# Designing a minibinder against a universal stress protein

Our target was a universal stress protein family protein from Micromonospora peucetia.

Target sequence: MTVLLGYVPSALGEAALRAVVEQARFRDEPVLVVNTSRGDAYADPRFAQESDLARVVRELTAEGIPHAIRQLMRGRDAAEEITEIVEAEEISLVVIGSRHRR

Starting binder: SLRIEVDVTPEEYILLIEFKRLPGGRLRIIIRIYDADTGDPLFRIRAIIDLVTGEVLEVEIRRLGNTAHILPKFRVSL

This is the structural model for those sequences.
């Protein structure tokens, strides 16, 4: 079983990362970090840079949490990408930060 | 594919969504909702979904702690 983190490089994404560390340690499960972009990945602020992902990896490693990174640029929203992963894999928990829509 | 929608009043929040497959083609979903700024628990949603029809068979929405926010809205579709 795996804990999935839907990550964006923002204060909201960092709050989600803290929550996933707590949950993954409690469950004794690895973390799959998913970062996705819709449309133009270079202009999309939700797309994580290598330095952002390196920081996430460093924190998970420091906490002793096994992990993998999956960065997707399929032109779909994050919810669609995460749903496909949940349907295809053994995901016990999804952790995401969310904002009100306009 | 499975689509889950949750509407809450805080502008930013953290969702913890837990899945368990049940016998008979059913899915149990537990959603815990936290305030993104304070980390306070806000709501817990428990639902049983028929994966064949997309019908919500059971739903329980519980307020956690001492929050004054209105209850979240929860919808599922396939």

Every structure here was computed, and the effect of each edit was inferred from those predictions rather than measured.

## Around the target's R27, A15 and E87

We began with two binder edits, E to R at position 18 and R to Q at position 32, and this mutant was predicted to diminish binding. E18, on the binder's second strand, had formed a salt bridge with target R27. Arginine reached target L93 but put positive charge beside positive charge, a likely cost, and binder F19 lost its backbone hydrogen bond to target S92. Position 32 made no lasting contact either way.

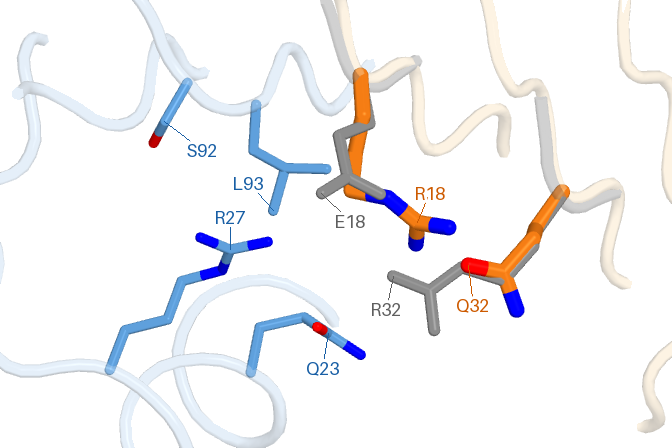
E to R at position 18 and R to Q at position 32 near target R27 and L93, with old side chains gray, new ones orange and target residues blue. The close-ups each come from a single predicted structure, whose polar contacts are dashed; the text counts only contacts that most of the models share.

With I to E at position 14 and E to D at position 18, predicted binding was greatly diminished. The binder could no longer be placed reliably, so we had no new contacts to read. I14 had rested against A15 and A16 in a target helix, and that nonpolar patch would probably offer a carboxylate little in return for shedding its water.

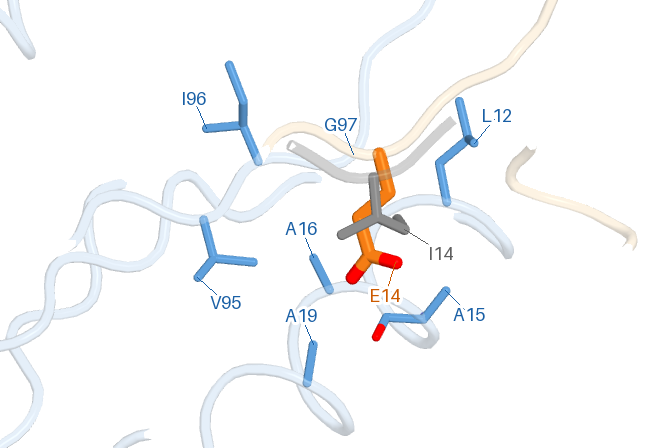
I to E at position 14, with target A15, A16 and A19.

L to E at position 2, together with R to K at position 21, left predicted binding about the same. The backbone hydrogen bond from binder position 2 to target E87 disappeared, as did the one from binder V8 to target H100, while position 21 stayed out of the interface. Those loop contacts seemed dispensable, and the starting design remained the running best.

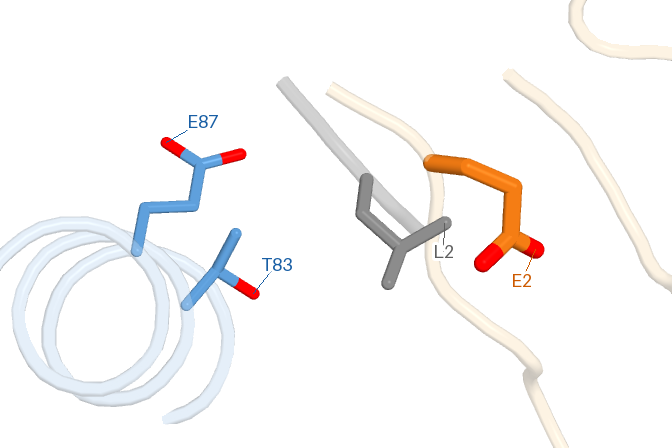
L to E at position 2, with target T83 and E87.

## Along the paired strands

Next came L to I at position 15 and I to V at position 31, a pair predicted to boost binding. Isoleucine kept leucine's backbone pairing and side-chain contact with target I96 and added contact with target S98. Its branching near the backbone suits a strand, which may have helped, although V31, away from the target, could also have contributed. Binder L2 settled against target E87, while hydrogen bonds to target H100 and one to S98 were lost. Both edits went into the running best.

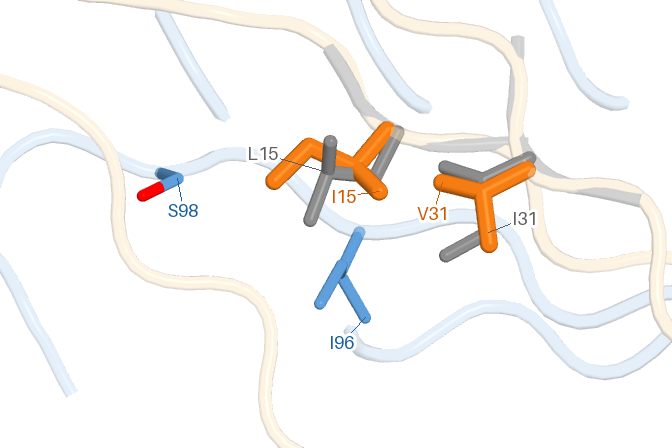
L to I at position 15 and I to V at position 31, with target I96 and S98.

The mutant with I to V at position 15 and F to Q at position 19 was expected to diminish binding. Valine still paired with target I96 but fell short of S98. F19 had covered target V86 and V94 and made a backbone bond to S92, whereas glutamine only grazed V86 and S92. Both edits removed nonpolar surface, so either could have been responsible.

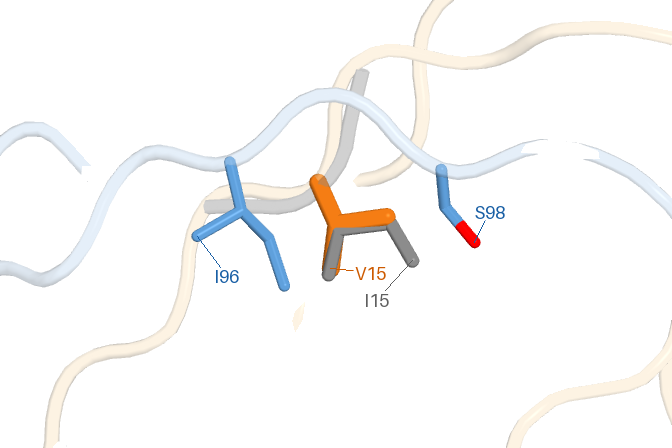
I to V at position 15, with target I96 and S98.

For E to D at position 12 with E to K at position 18, the prediction was sharply diminished binding. The shorter D12 kept the salt bridge to target R99 and the contact with target L12, but no longer lay snugly against R99. Lysine replaced the salt bridge to target R27 with like charges side by side, just as arginine had, making it the likelier culprit.

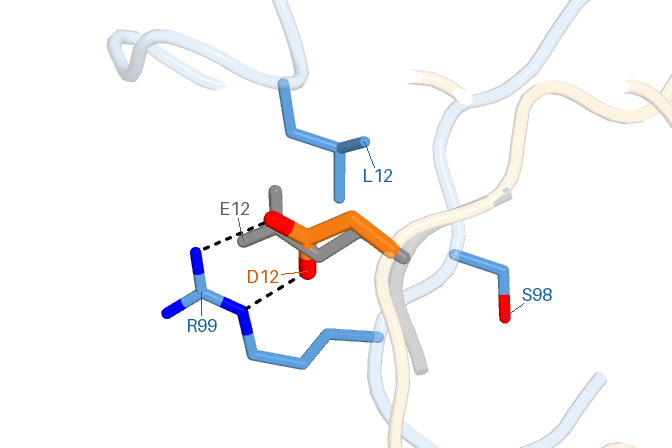
E to D at position 12, with target L12, S98 and R99.

Combining E to Q at position 11 with I to E at position 14 was predicted to diminish binding severely. Once more, no trustworthy complex emerged. E11 had only brushed target S98 and R99, and both mutants carrying E14 had now lost their placement, which pointed toward the charge facing target A15 and A16.

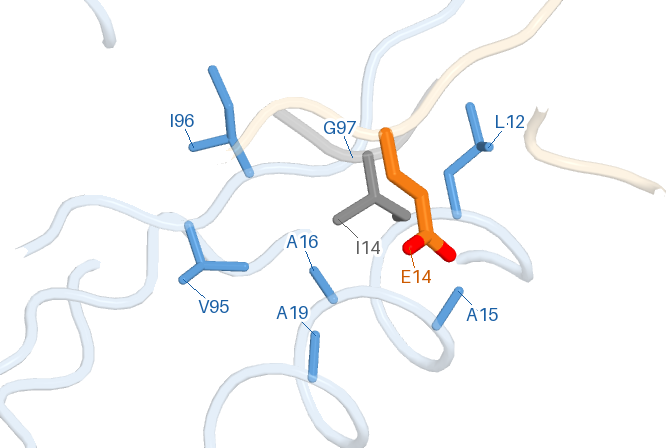
I to E at position 14, with target L12, A15 and A16.

Then we had L to F at position 2 and E to D at position 11, which diminished predicted binding. Phenylalanine kept leucine's contacts with target E87, and D11 merely skimmed target S98, R99 and H100. Binder D7 came away from target R101, but the contacts gave no clear explanation.

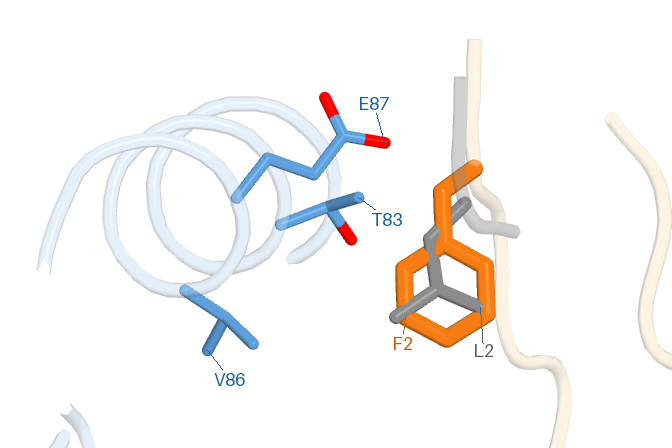
L to F at position 2, with target T83, V86 and E87.

E to R at position 11 and L to F at position 16 were together predicted to diminish binding substantially. L16 had nestled among target Q23, L93 and V95, and phenylalanine kept these and reached A19 as well. The ring may have crowded that site, or R11 may have been unwelcome near target R99, which it lightly touched. The added contact was evidently not enough.

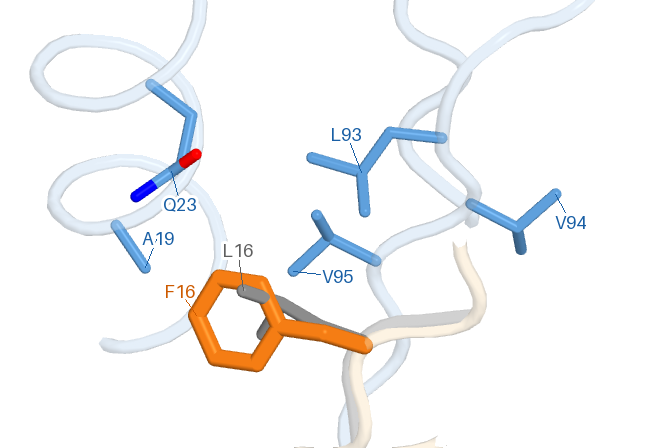
L to F at position 16, with target A19, Q23, L93 and V95.

## The ends of the second strand

A large loss of binding was predicted for E to S at position 18 with F to P at position 19. Serine gave up the salt bridge to target R27. Proline has no backbone NH to donate, and the bond to target S92 vanished along with the ring's close contact with V86 and V94. This end of the strand had probably lost its grip.

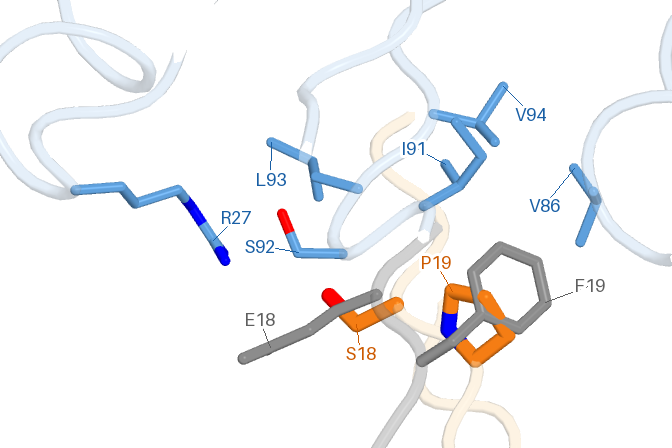
E to S at position 18 and F to P at position 19, with target R27, V86, S92 and V94.

E to P at position 18, paired with A to V at position 36, was also predicted to diminish binding greatly. V36, in a binder loop, made firmer contact with target L12 than alanine had. P18, however, leaned on target L93 with no salt bridge to R27, and proline tends to distort strands, which plausibly outweighed any gain.

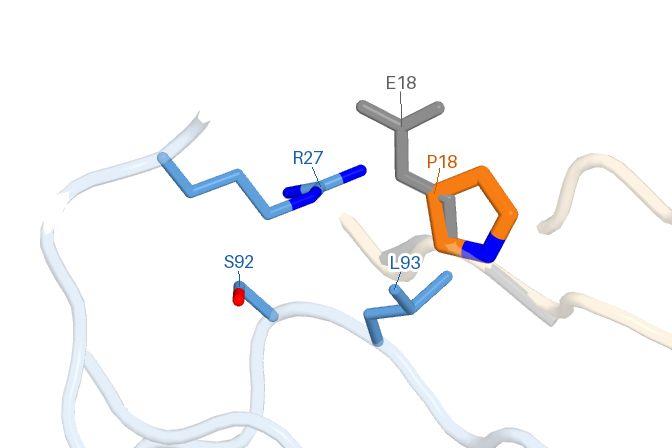
E to P at position 18, with target R27, S92 and L93.

When the edits were E to S at position 12 and I to F at position 14, computed binding was much diminished. Serine lost the salt bridge to target R99 and only brushed L12 and S98. Phenylalanine extended beyond target A15 and A16 to A19, perhaps too much bulk against the helix. We could not separate the two effects.

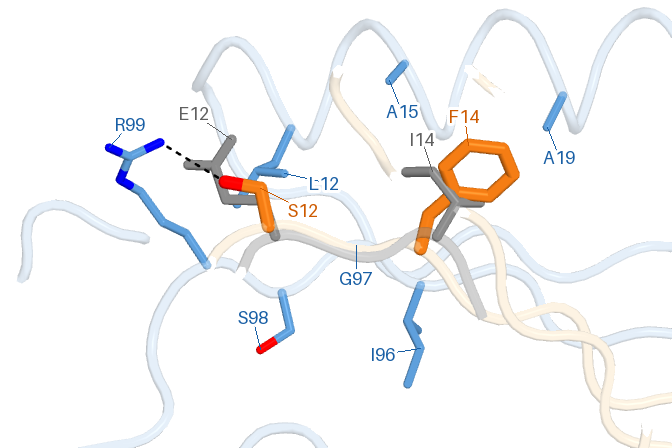
E to S at position 12 and I to F at position 14, with target L12, A15, A19 and R99.

Take E to P at position 12 with F to I at position 19: this mutant was predicted to diminish binding. Proline forfeited the salt bridge to target R99. Isoleucine preserved the backbone bond to target S92 and the contact with V86, but not with V94, suggesting that it covered this nonpolar patch less fully than the ring.

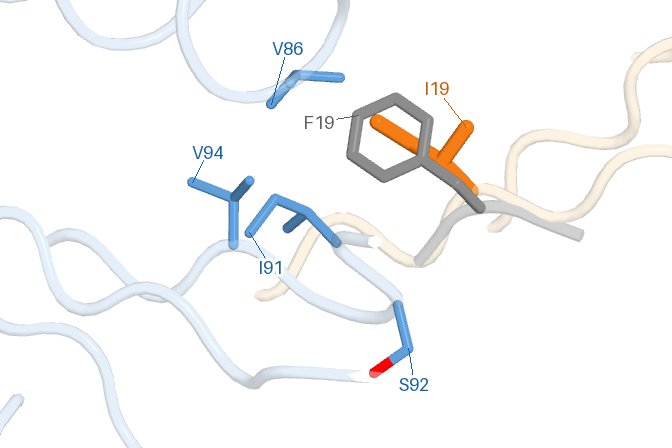
F to I at position 19, with target V86, S92 and V94.

## The loop beside the target's H100

T to A at position 9 and E to D at position 11 were predicted to boost binding. A9, previously a threonine with no lasting contact, just reached target H100, and D11 paired with the H100 backbone. Between them, binder P10 came to rest against target R101 and R102, while binder D7 left R101. The loop appeared to have reseated. Since D11 had earlier appeared in a less favorable mutant, we could not credit it alone. This became the running best.

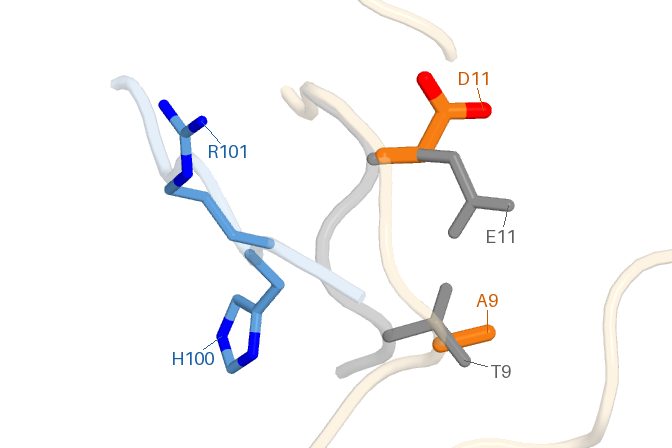
T to A at position 9 and E to D at position 11, with target H100 and R101.

Predicted binding hardly moved with P to A at position 10 and D to N at position 37. Alanine lost proline's contacts with target R101 and R102, and position 37 stayed clear of the target. Binder Y13 gained contact with target S98 and R99, possibly compensating. Neither edit was kept.

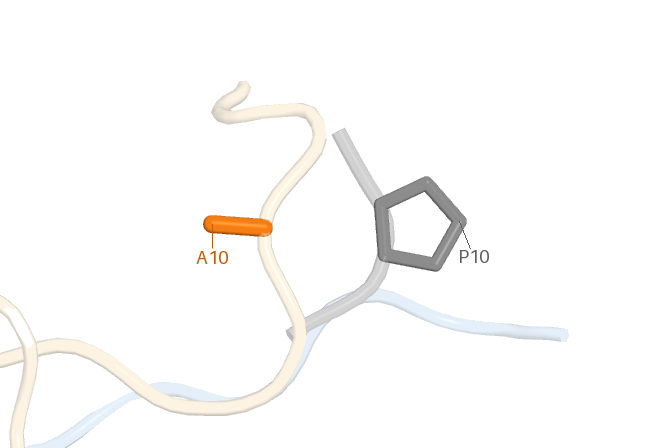
P to A at position 10, with the old binder laid onto the new pose and no target residue close enough to draw.

## Side chains facing the target's strand and helix

E to D at position 18, with G to R at position 24, made no real difference to predicted binding. Aspartate held the salt bridge to target R27, and loop position 24 remained outside the interface. Charge therefore seemed to matter more than length at position 18, and the earlier collapse with D18 was probably due to E14. The running best was unchanged.

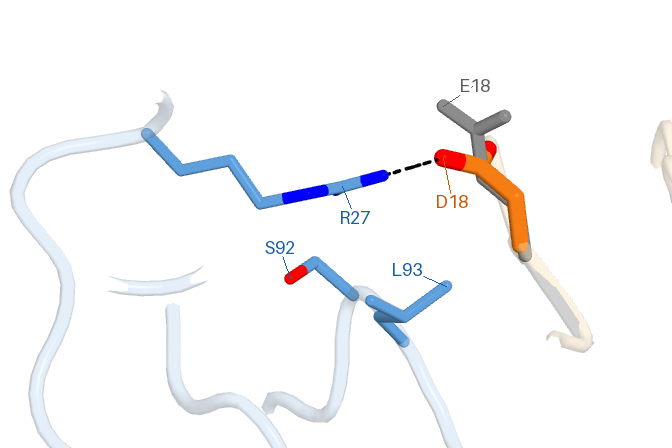
E to D at position 18, with target R27, S92 and L93.

The pair I to Q at position 15 and I to V at position 17 was expected to diminish binding markedly. Backbone pairing with target I96 and V94 survived, and glutamine even added a hydrogen bond to target S98. But binder L2 left target E87, and binder V8 left H100. A polar group against I96, or a smaller side chain at position 17, may have cost more than the new bond returned.

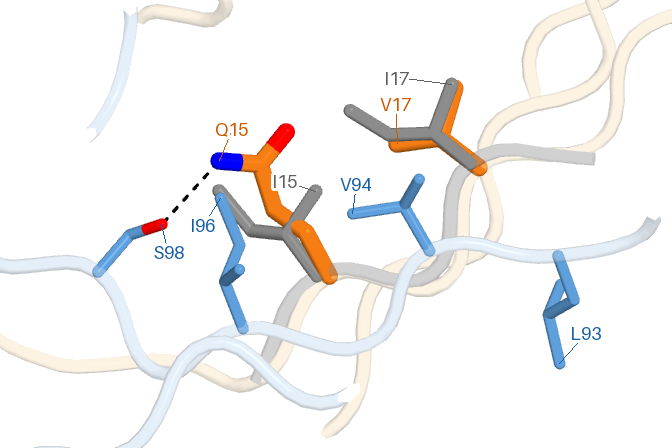
I to Q at position 15 and I to V at position 17, with target V94, I96 and S98.

With L to V at position 2 and I to Y at position 14, the prediction was for heavily diminished binding. Valine only grazed target T83 and E87. Tyrosine met target A15 and A19 but lost A16, and the binder's loop lost its contacts with target H100, R101 and R102. Because losing the E87 bond had been tolerated before, the bulky ring was the stronger suspect.

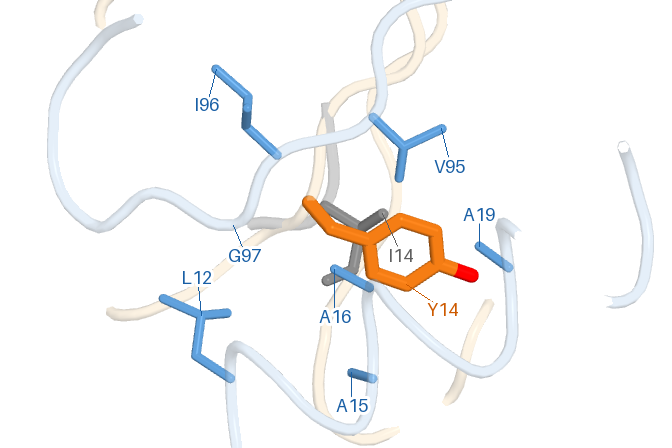
I to Y at position 14, with target A15, A16 and A19.

## What this target wants

The overall best carried T to A at position 9, E to D at position 11, L to I at position 15 and I to V at position 31. Its interface was confidently modelled, with better predicted binding than the start.

Final binder: SLRIEVDVAPDEYIILIEFKRLPGGRLRIIVRIYDADTGDPLFRIRAIIDLVTGEVLEVEIRRLGNTAHILPKFRVSL

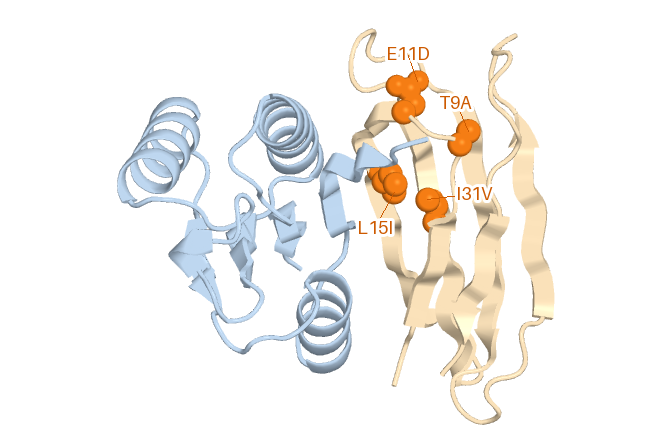
The final complex, with the target pale blue, the binder pale orange and side chains that differ from the start as orange spheres.

So what did the predictions favor? The foundation was a strand whose positions 11, 13, 15, 17 and 19 paired through the backbone with target H100, S98, I96, V94 and S92. Acidic side chains flanked it: glutamate at position 12 for target R99, and glutamate or aspartate at position 18 for target R27.

Nonpolar side chains of the appropriate size did the rest: isoleucine at 14 against target A15 and A16, isoleucine at 15 beside I96 and S98, leucine at 16 against Q23, L93 and V95, and phenylalanine at 19 over V86 and V94. Alanine at 9 with aspartate at 11 suited the target's H100 region.

Because edits came in pairs, these preferences remained inferences. The predictions argued against charge or aromatic bulk at position 14, glutamine at 15 or 19, loss of the acid at 12 or 18, and proline within the pairing strand.